The target is UPF0235 protein DIC20_05190, from unclassified Candidatus Dependentiae, or possibly one domain of it.

Target sequence, whose residues carry no prefix below: MFLIIDVKVMPQSGRQSFQLDKNGQLKCYLTSAPEKGKANQELIKFVAKILKIPQHHIELVSGQTTRLKKLKIFTKLTYEQFLKLVLELIIH

Starting antibody Fv, with heavy (H:) and light (L:) chains each numbered sequentially: VH: EVQLVESGGGLVQPGGSLRLSCATSGFTISSYWMSWVRQAPGKGLVWIGEVKPGDGSTNYTPSLKDQFTISRDNAKNTLYLQMNSLRAEDTAVYYCTRNLQLLDADIALGAAYWGQGTLVTVSS VL: DIQMTQSPSSLSASVGDRVTITCRASQDVDSWLNWYQQKPGKAPKLLIYYANKLHSGVPSRFSGSGSGTDFTFTISSLQPEDIATYYCQQINGPPLTFGQGTKLEIK

All structures and binding effects described here are computed predictions, not measurements.

## Round 1

How do H:W33L and L:D28N affect recognition of the target? Predicted recognition suffers badly, so the starting design remains the incumbent.

H:W33, in CDR-H1, lies against target H56, H57 and F74, while L:D28, in CDR-L1, forms a salt bridge with K45 on a target helix. Leucine offers less surface than tryptophan, and asparagine has no charge. The variant has no reliable pose, and either loss could be responsible.

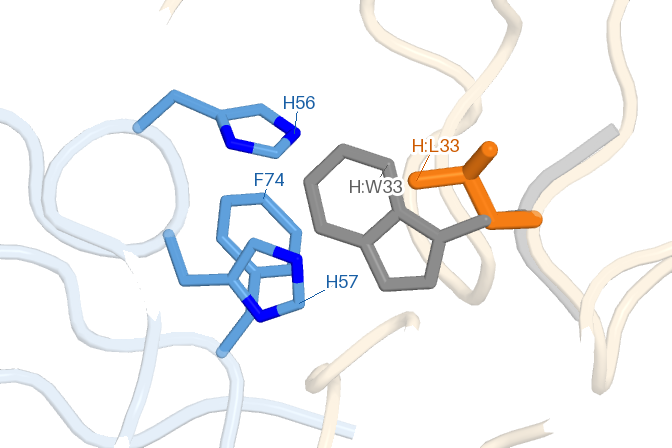
H:W33L overlaid on the earlier pose beside H56, H57 and F74, with the old side chain gray, the new one orange and target residues blue. Each close-up shows one of several predicted models, with close polar atoms joined by dashes; the text goes by what most predictions agree on, which may be fewer bonds.

## Round 2

Is complex formation favored or disfavored by H:D104F and L:W32P? Strongly disfavored, according to the prediction.

H:D104, in CDR-H3, only grazes K76, but L:W32, in CDR-L1, covers the target loop of K52, I53 and P54. Proline removes that broad ring and constrains the backbone, which makes it the likelier cause. No dependable pose emerges to check this against.

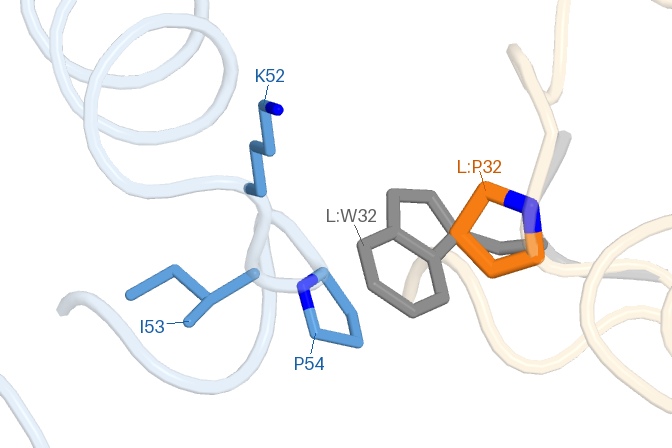
L:W32P overlaid on the earlier pose, near target K52, I53 and P54.

## Round 3

True or false: H:L103Y and H:D104E make a weaker binder. False; predicted binding barely shifts, and the incumbent stays.

Both CDR-H3 residues begin by brushing K76. The tyrosine does the same, and the glutamate makes no lasting contact. With little interaction gained or lost, an even result makes sense.

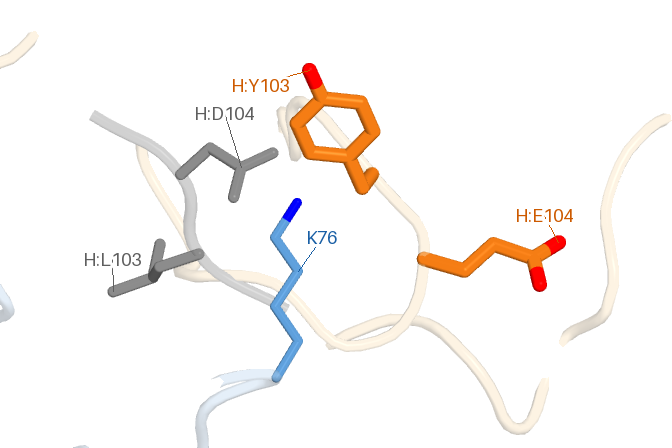
H:L103Y and H:D104E near target K76, with the old binder overlaid on the new pose.

## Round 4

What do H:L102Y and L:N92D do to recognition? It is predicted to improve, and this variant becomes the incumbent.

In CDR-L3, L:N92 rests against Q55 and hydrogen-bonds to the backbone of Q55 and H56. Aspartate keeps all this and adds a hydrogen bond to the Q55 side chain, whose amide suits a carboxylate partner. In CDR-H3, H:L102 has no persistent contact, whereas tyrosine just reaches M1. The new bond is a plausible explanation, though either edit may contribute.

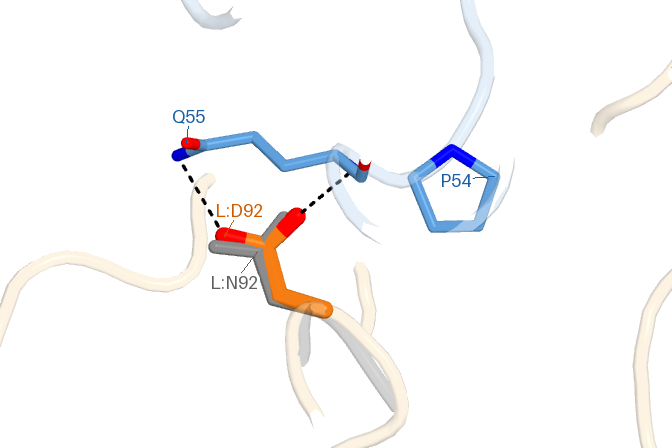
L:N92D beside target P54 and Q55.

## Round 5

Do H:L103G and L:P94G favor or disfavor the complex? They favor it in the prediction, and both join the incumbent.

H:L103 gives up its faint touch on K76, and position L:94 in CDR-L3 goes from packing against H56 to skimming it. These contacts don't explain the gain. Glycine might let the loops settle more comfortably, but that is conjecture.

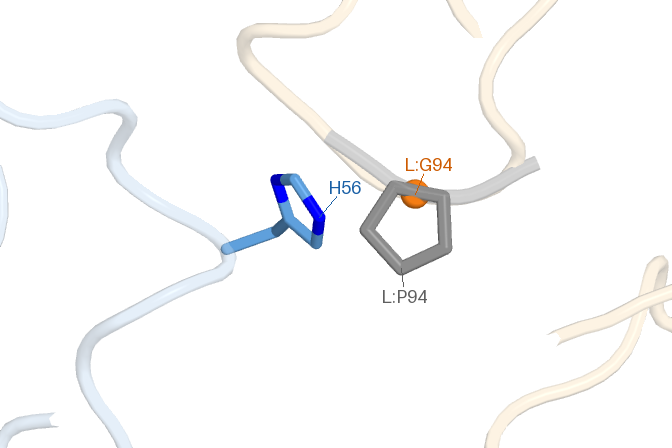
L:P94G beside target H56.

## Round 6

True or false: H:Y102F and L:D92P weaken binding. True; predicted binding is much weaker, with no trustworthy pose.

In the incumbent, H:Y102 now lies against K76 and makes a backbone hydrogen bond with it, both of which phenylalanine could in principle preserve. Proline at L:92 is more drastic. It lacks both the carboxylate and the backbone NH, so it probably disrupts the bonding to Q55 and H56.

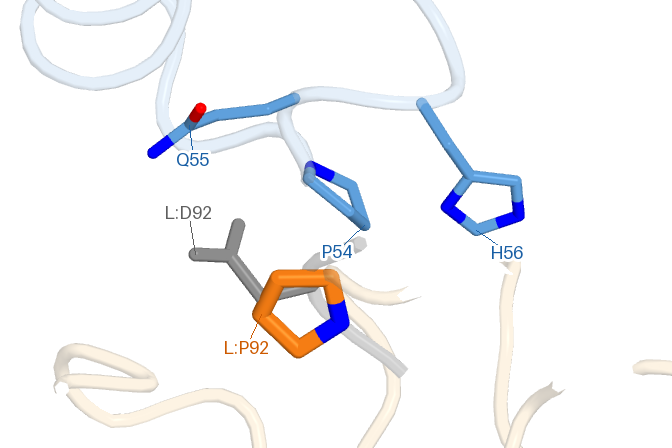
L:D92P beside target P54, Q55 and H56.

## Round 7

How does recognition respond to H:P53L and L:L96F? It falls sharply in the model, and no convincing pose remains.

H:P53, in CDR-H2, sits against M1 in the incumbent, and L:L96, in CDR-L3, against H56. Losing proline may loosen its loop, or phenylalanine may crowd the histidine. This pair cannot separate the possibilities.

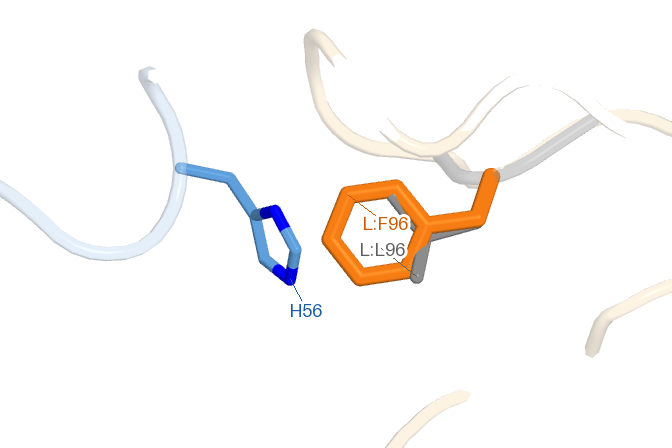
L:L96F overlaid on the earlier pose, next to target H56.

## Round 8

Is the complex helped or hindered by L:I91T and L:D92H? It is predicted to be greatly hindered.

L:I91 makes a backbone hydrogen bond to H56, but threonine only brushes P54 and H56. Histidine at L:92 keeps most of the aspartate's interactions, losing the side-chain bond to the Q55 backbone. The salt bridge from L:D28 to K45 also disappears, suggesting that a disturbance in CDR-L3 can spread to CDR-L1.

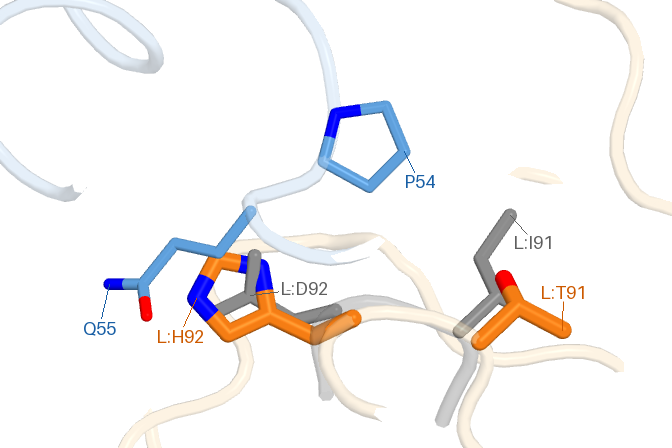
L:I91T and L:D92H near target P54 and Q55.

## Round 9

True or false: H:D104I and H:I107V make a weaker binder. False; it is predicted to bind more strongly, and becomes the incumbent.

H:D104 has no stable contact at this point, whereas isoleucine packs against L77. Further along CDR-H3, H:I107 barely reaches K52, but valine settles onto I53. Each now pairs a nonpolar side chain with a nonpolar target residue. H:A105 also gains backbone hydrogen bonds with T75 and K76, and H:D55 gains packing on F74. The whole loop seems better seated, though neither edit can claim sole credit.

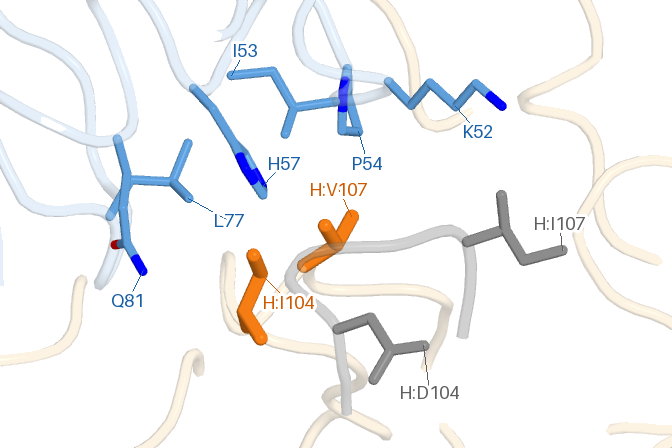
H:D104I and H:I107V with target K52, I53, P54, H57, L77 and Q81, the old binder overlaid on the new pose.

## Round 10

What happens to recognition with H:E50T and L:W32Y? The model has it dropping steeply.

H:E50, in CDR-H2, grazes H56, and threonine loses that touch. Tyrosine at L:32 retains I53 and P54 but not K52, perhaps because its ring is smaller. The heavy chain rearranges too: it finds some new contacts, but H:I104 leaves L77, H:A105 loses its bond to T75, and H:D55 comes off F74.

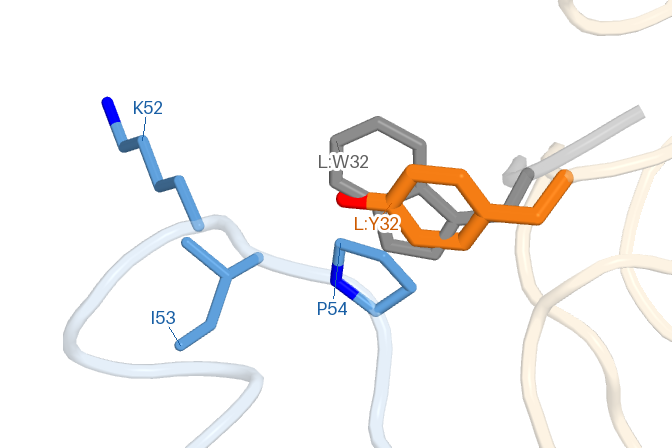
L:W32Y against target K52, I53 and P54.

## Round 11

Do H:D55S and L:D92E promote or discourage complex formation? They discourage it, by the prediction.

H:D55, in CDR-H2, forms a salt bridge with K72 and packs against F2 and F74, all on target strands. Short, neutral serine holds none of these. Glutamate at L:92 reproduces the aspartate's contacts, so the serine is the more likely cause.

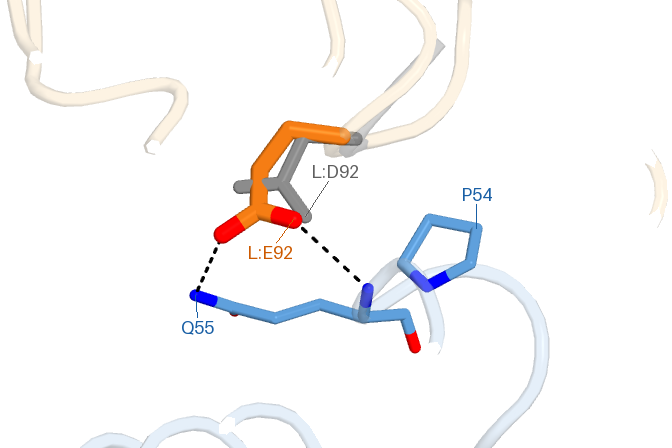
L:D92E beside target P54 and Q55.

## Round 12

True or false: L:D28W and L:D92Y weaken binding. True, and the predicted loss is large.

Tryptophan at L:28 replaces the K45 salt bridge with a glancing contact. Tyrosine at L:92, like histidine earlier, still bonds to the Q55 side chain but loses its own side-chain bond to that residue's backbone. Aromatic bulk seems a poor substitute for these small acids.

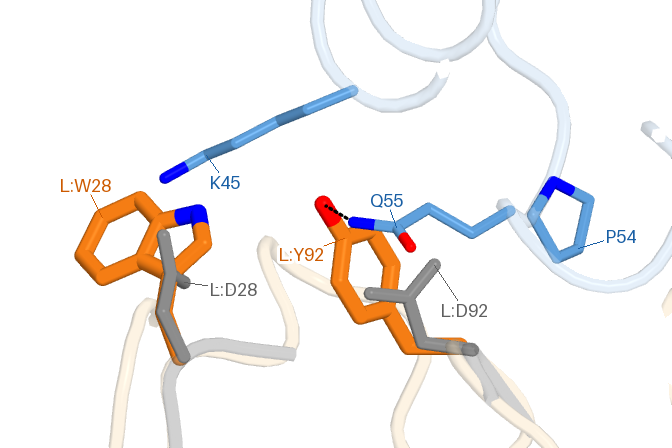
L:D28W and L:D92Y with target K45, P54 and Q55.

## Round 13

How well is the target recognized after H:P53R and H:I104Y? Less well than by the incumbent, the model says.

Arginine keeps the packing on M1 and adds a hydrogen bond to its backbone, while tyrosine still lies against L77. H:E50 gains a bond to H56, and H:V107 slides from I53 to P54. The contacts give no clear reason for the decline, though losing proline's rigidity could matter.

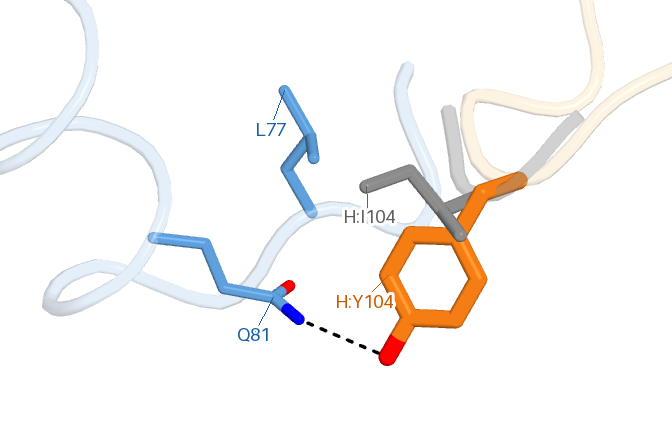
H:I104Y near target L77 and Q81.

## Round 14

Is complex formation favored or disfavored by H:P53V and L:L96R? Heavily disfavored, in the prediction.

Valine only skims M1 and F74, where proline packed on M1. Arginine stays against H56 but brings a positive charge to a spot that held leucine. H:E50 and H:N59 gain contacts with H56, yet L:I91 loses its backbone bond there, and H:A105 loses its hold on K76 and L77. The new contacts apparently cannot compensate.

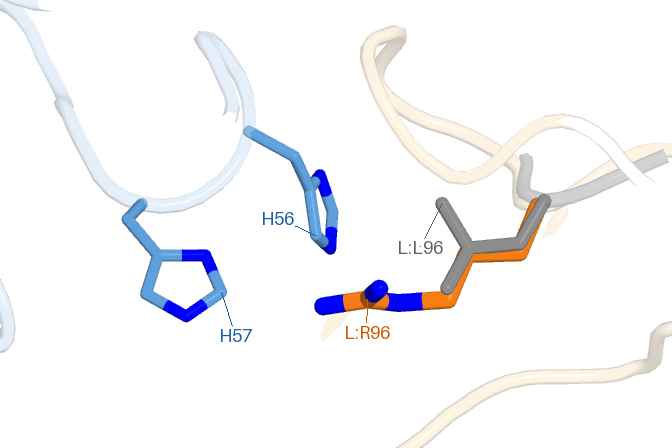
L:L96R beside target H56 and H57.

## Round 15

True or false: H:A105D and L:W32L make a weaker binder. True; it is predicted to be far weaker.

H:A105 bonds through its backbone to T75 and K76 and nestles against L77. Aspartate, an awkward neighbor for a leucine, merely brushes K76. At L:32, leucine keeps P54 but loses K52 and I53. The pose shifts, and H:I104 and H:D106 lose their packing on L77 and K76, respectively.

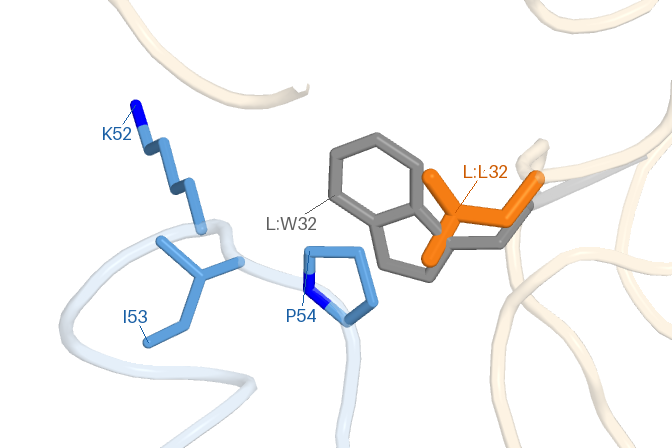
L:W32L near target K52, I53 and P54.

## Round 16

What is the effect of H:D55M and L:D92G on recognition? Predicted recognition deteriorates severely, leaving no credible pose.

Methionine cannot replace the salt bridge from H:D55 to K72, and glycine has no side chain to bond with Q55. Each chain loses a polar anchor, and the two losses may compound.

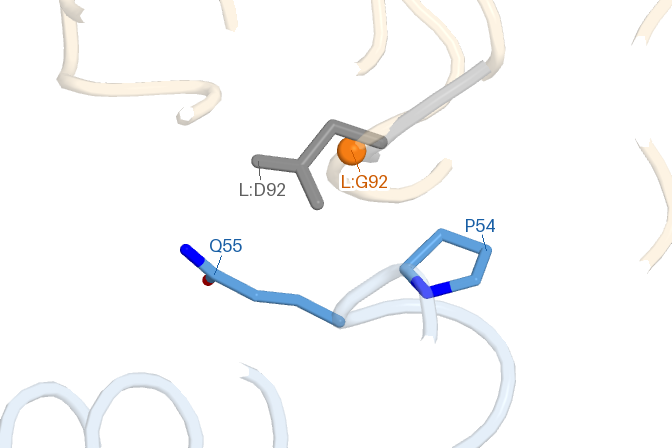
L:D92G beside target P54 and Q55.

## Round 17

Do H:S57V and L:D30I help or hinder the complex? They are expected to hinder it greatly.

H:S57, in CDR-H2, grazes F74, while valine grazes E59 and K72 instead. L:D30, in CDR-L1, now only brushes K49, its salt-bridge partner at the start, and isoleucine loses even that. These small changes hardly explain the drop. The damage may be indirect, since the contacts from H:D55 to F74, H:I104 to L77 and H:A105 to T75 all vanish.

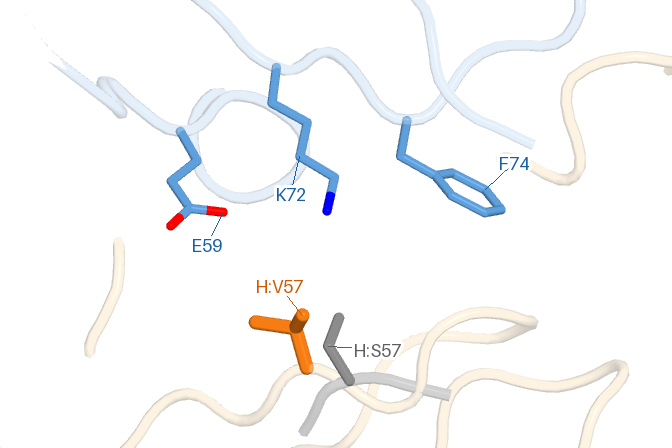
H:S57V near target E59, K72 and F74.

## Round 18

True or false: H:D106A and L:W32L weaken binding. True; predicted binding falls a long way, and no reliable pose is found.

H:D106, in CDR-H3, lies along K76 and forms a salt bridge with it, which alanine cannot do. Leucine again removes the broad ring covering K52, I53 and P54. Both edits plausibly hurt.

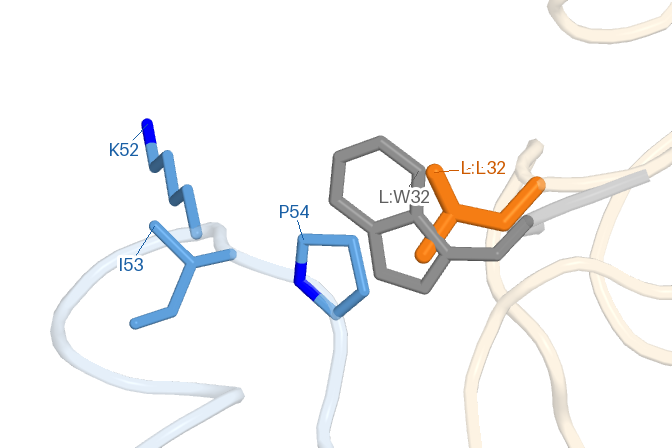
L:W32L beside target K52, I53 and P54.

## What this target wants

The best design is the incumbent from round 9, predicted to bind far better than the start. It carries H:L102Y, H:L103G, H:D104I, H:I107V, L:N92D and L:P94G.

Final sequence: VH: EVQLVESGGGLVQPGGSLRLSCATSGFTISSYWMSWVRQAPGKGLVWIGEVKPGDGSTNYTPSLKDQFTISRDNAKNTLYLQMNSLRAEDTAVYYCTRNLQYGIADVALGAAYWGQGTLVTVSS VL: DIQMTQSPSSLSASVGDRVTITCRASQDVDSWLNWYQQKPGKAPKLLIYYANKLHSGVPSRFSGSGSGTDFTFTISSLQPEDIATYYCQQIDGGPLTFGQGTKLEIK

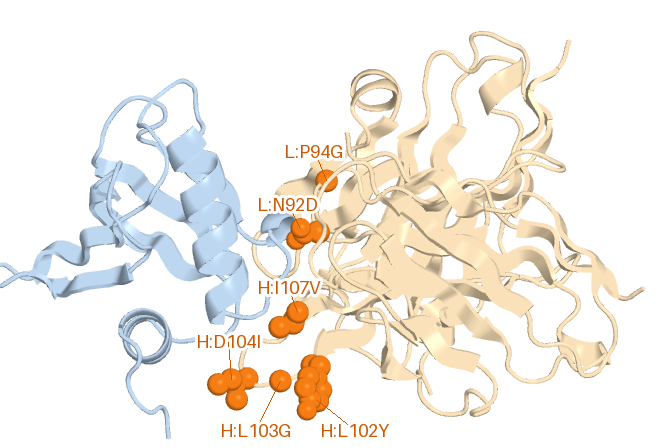
The final complex, with the target pale blue, the binder pale orange and side chains that differ from the start as orange spheres.

Because edits came in pairs, preferences at single positions are inferences. The predictions favor broad tryptophan rings at H:33, against H56, H57 and F74, and at L:32, across K52, I53 and P54. They also favor complementary charges: L:D28 for K45, H:D55 for K72, H:D106 for K76, and H:K52 for E59.

Around Q55 and H56, the favored arrangement is backbone hydrogen bonding from L:I91 and L:D92, an acid at L:92, and leucine at L:96. In CDR-H3, it is nonpolar side chains, with H:I104 and H:A105 on L77 and H:V107 on I53, while the H:A105 backbone pairs with T75 and K76.

The predictions argue against shrinking the tryptophans, neutralizing the salt-bridging acids, replacing H:P53, or putting proline, glycine or an aromatic ring at L:92. Charge at H:105 and extra bulk at L:96 also look risky. An added contact is not enough when the surrounding loops lose their fit.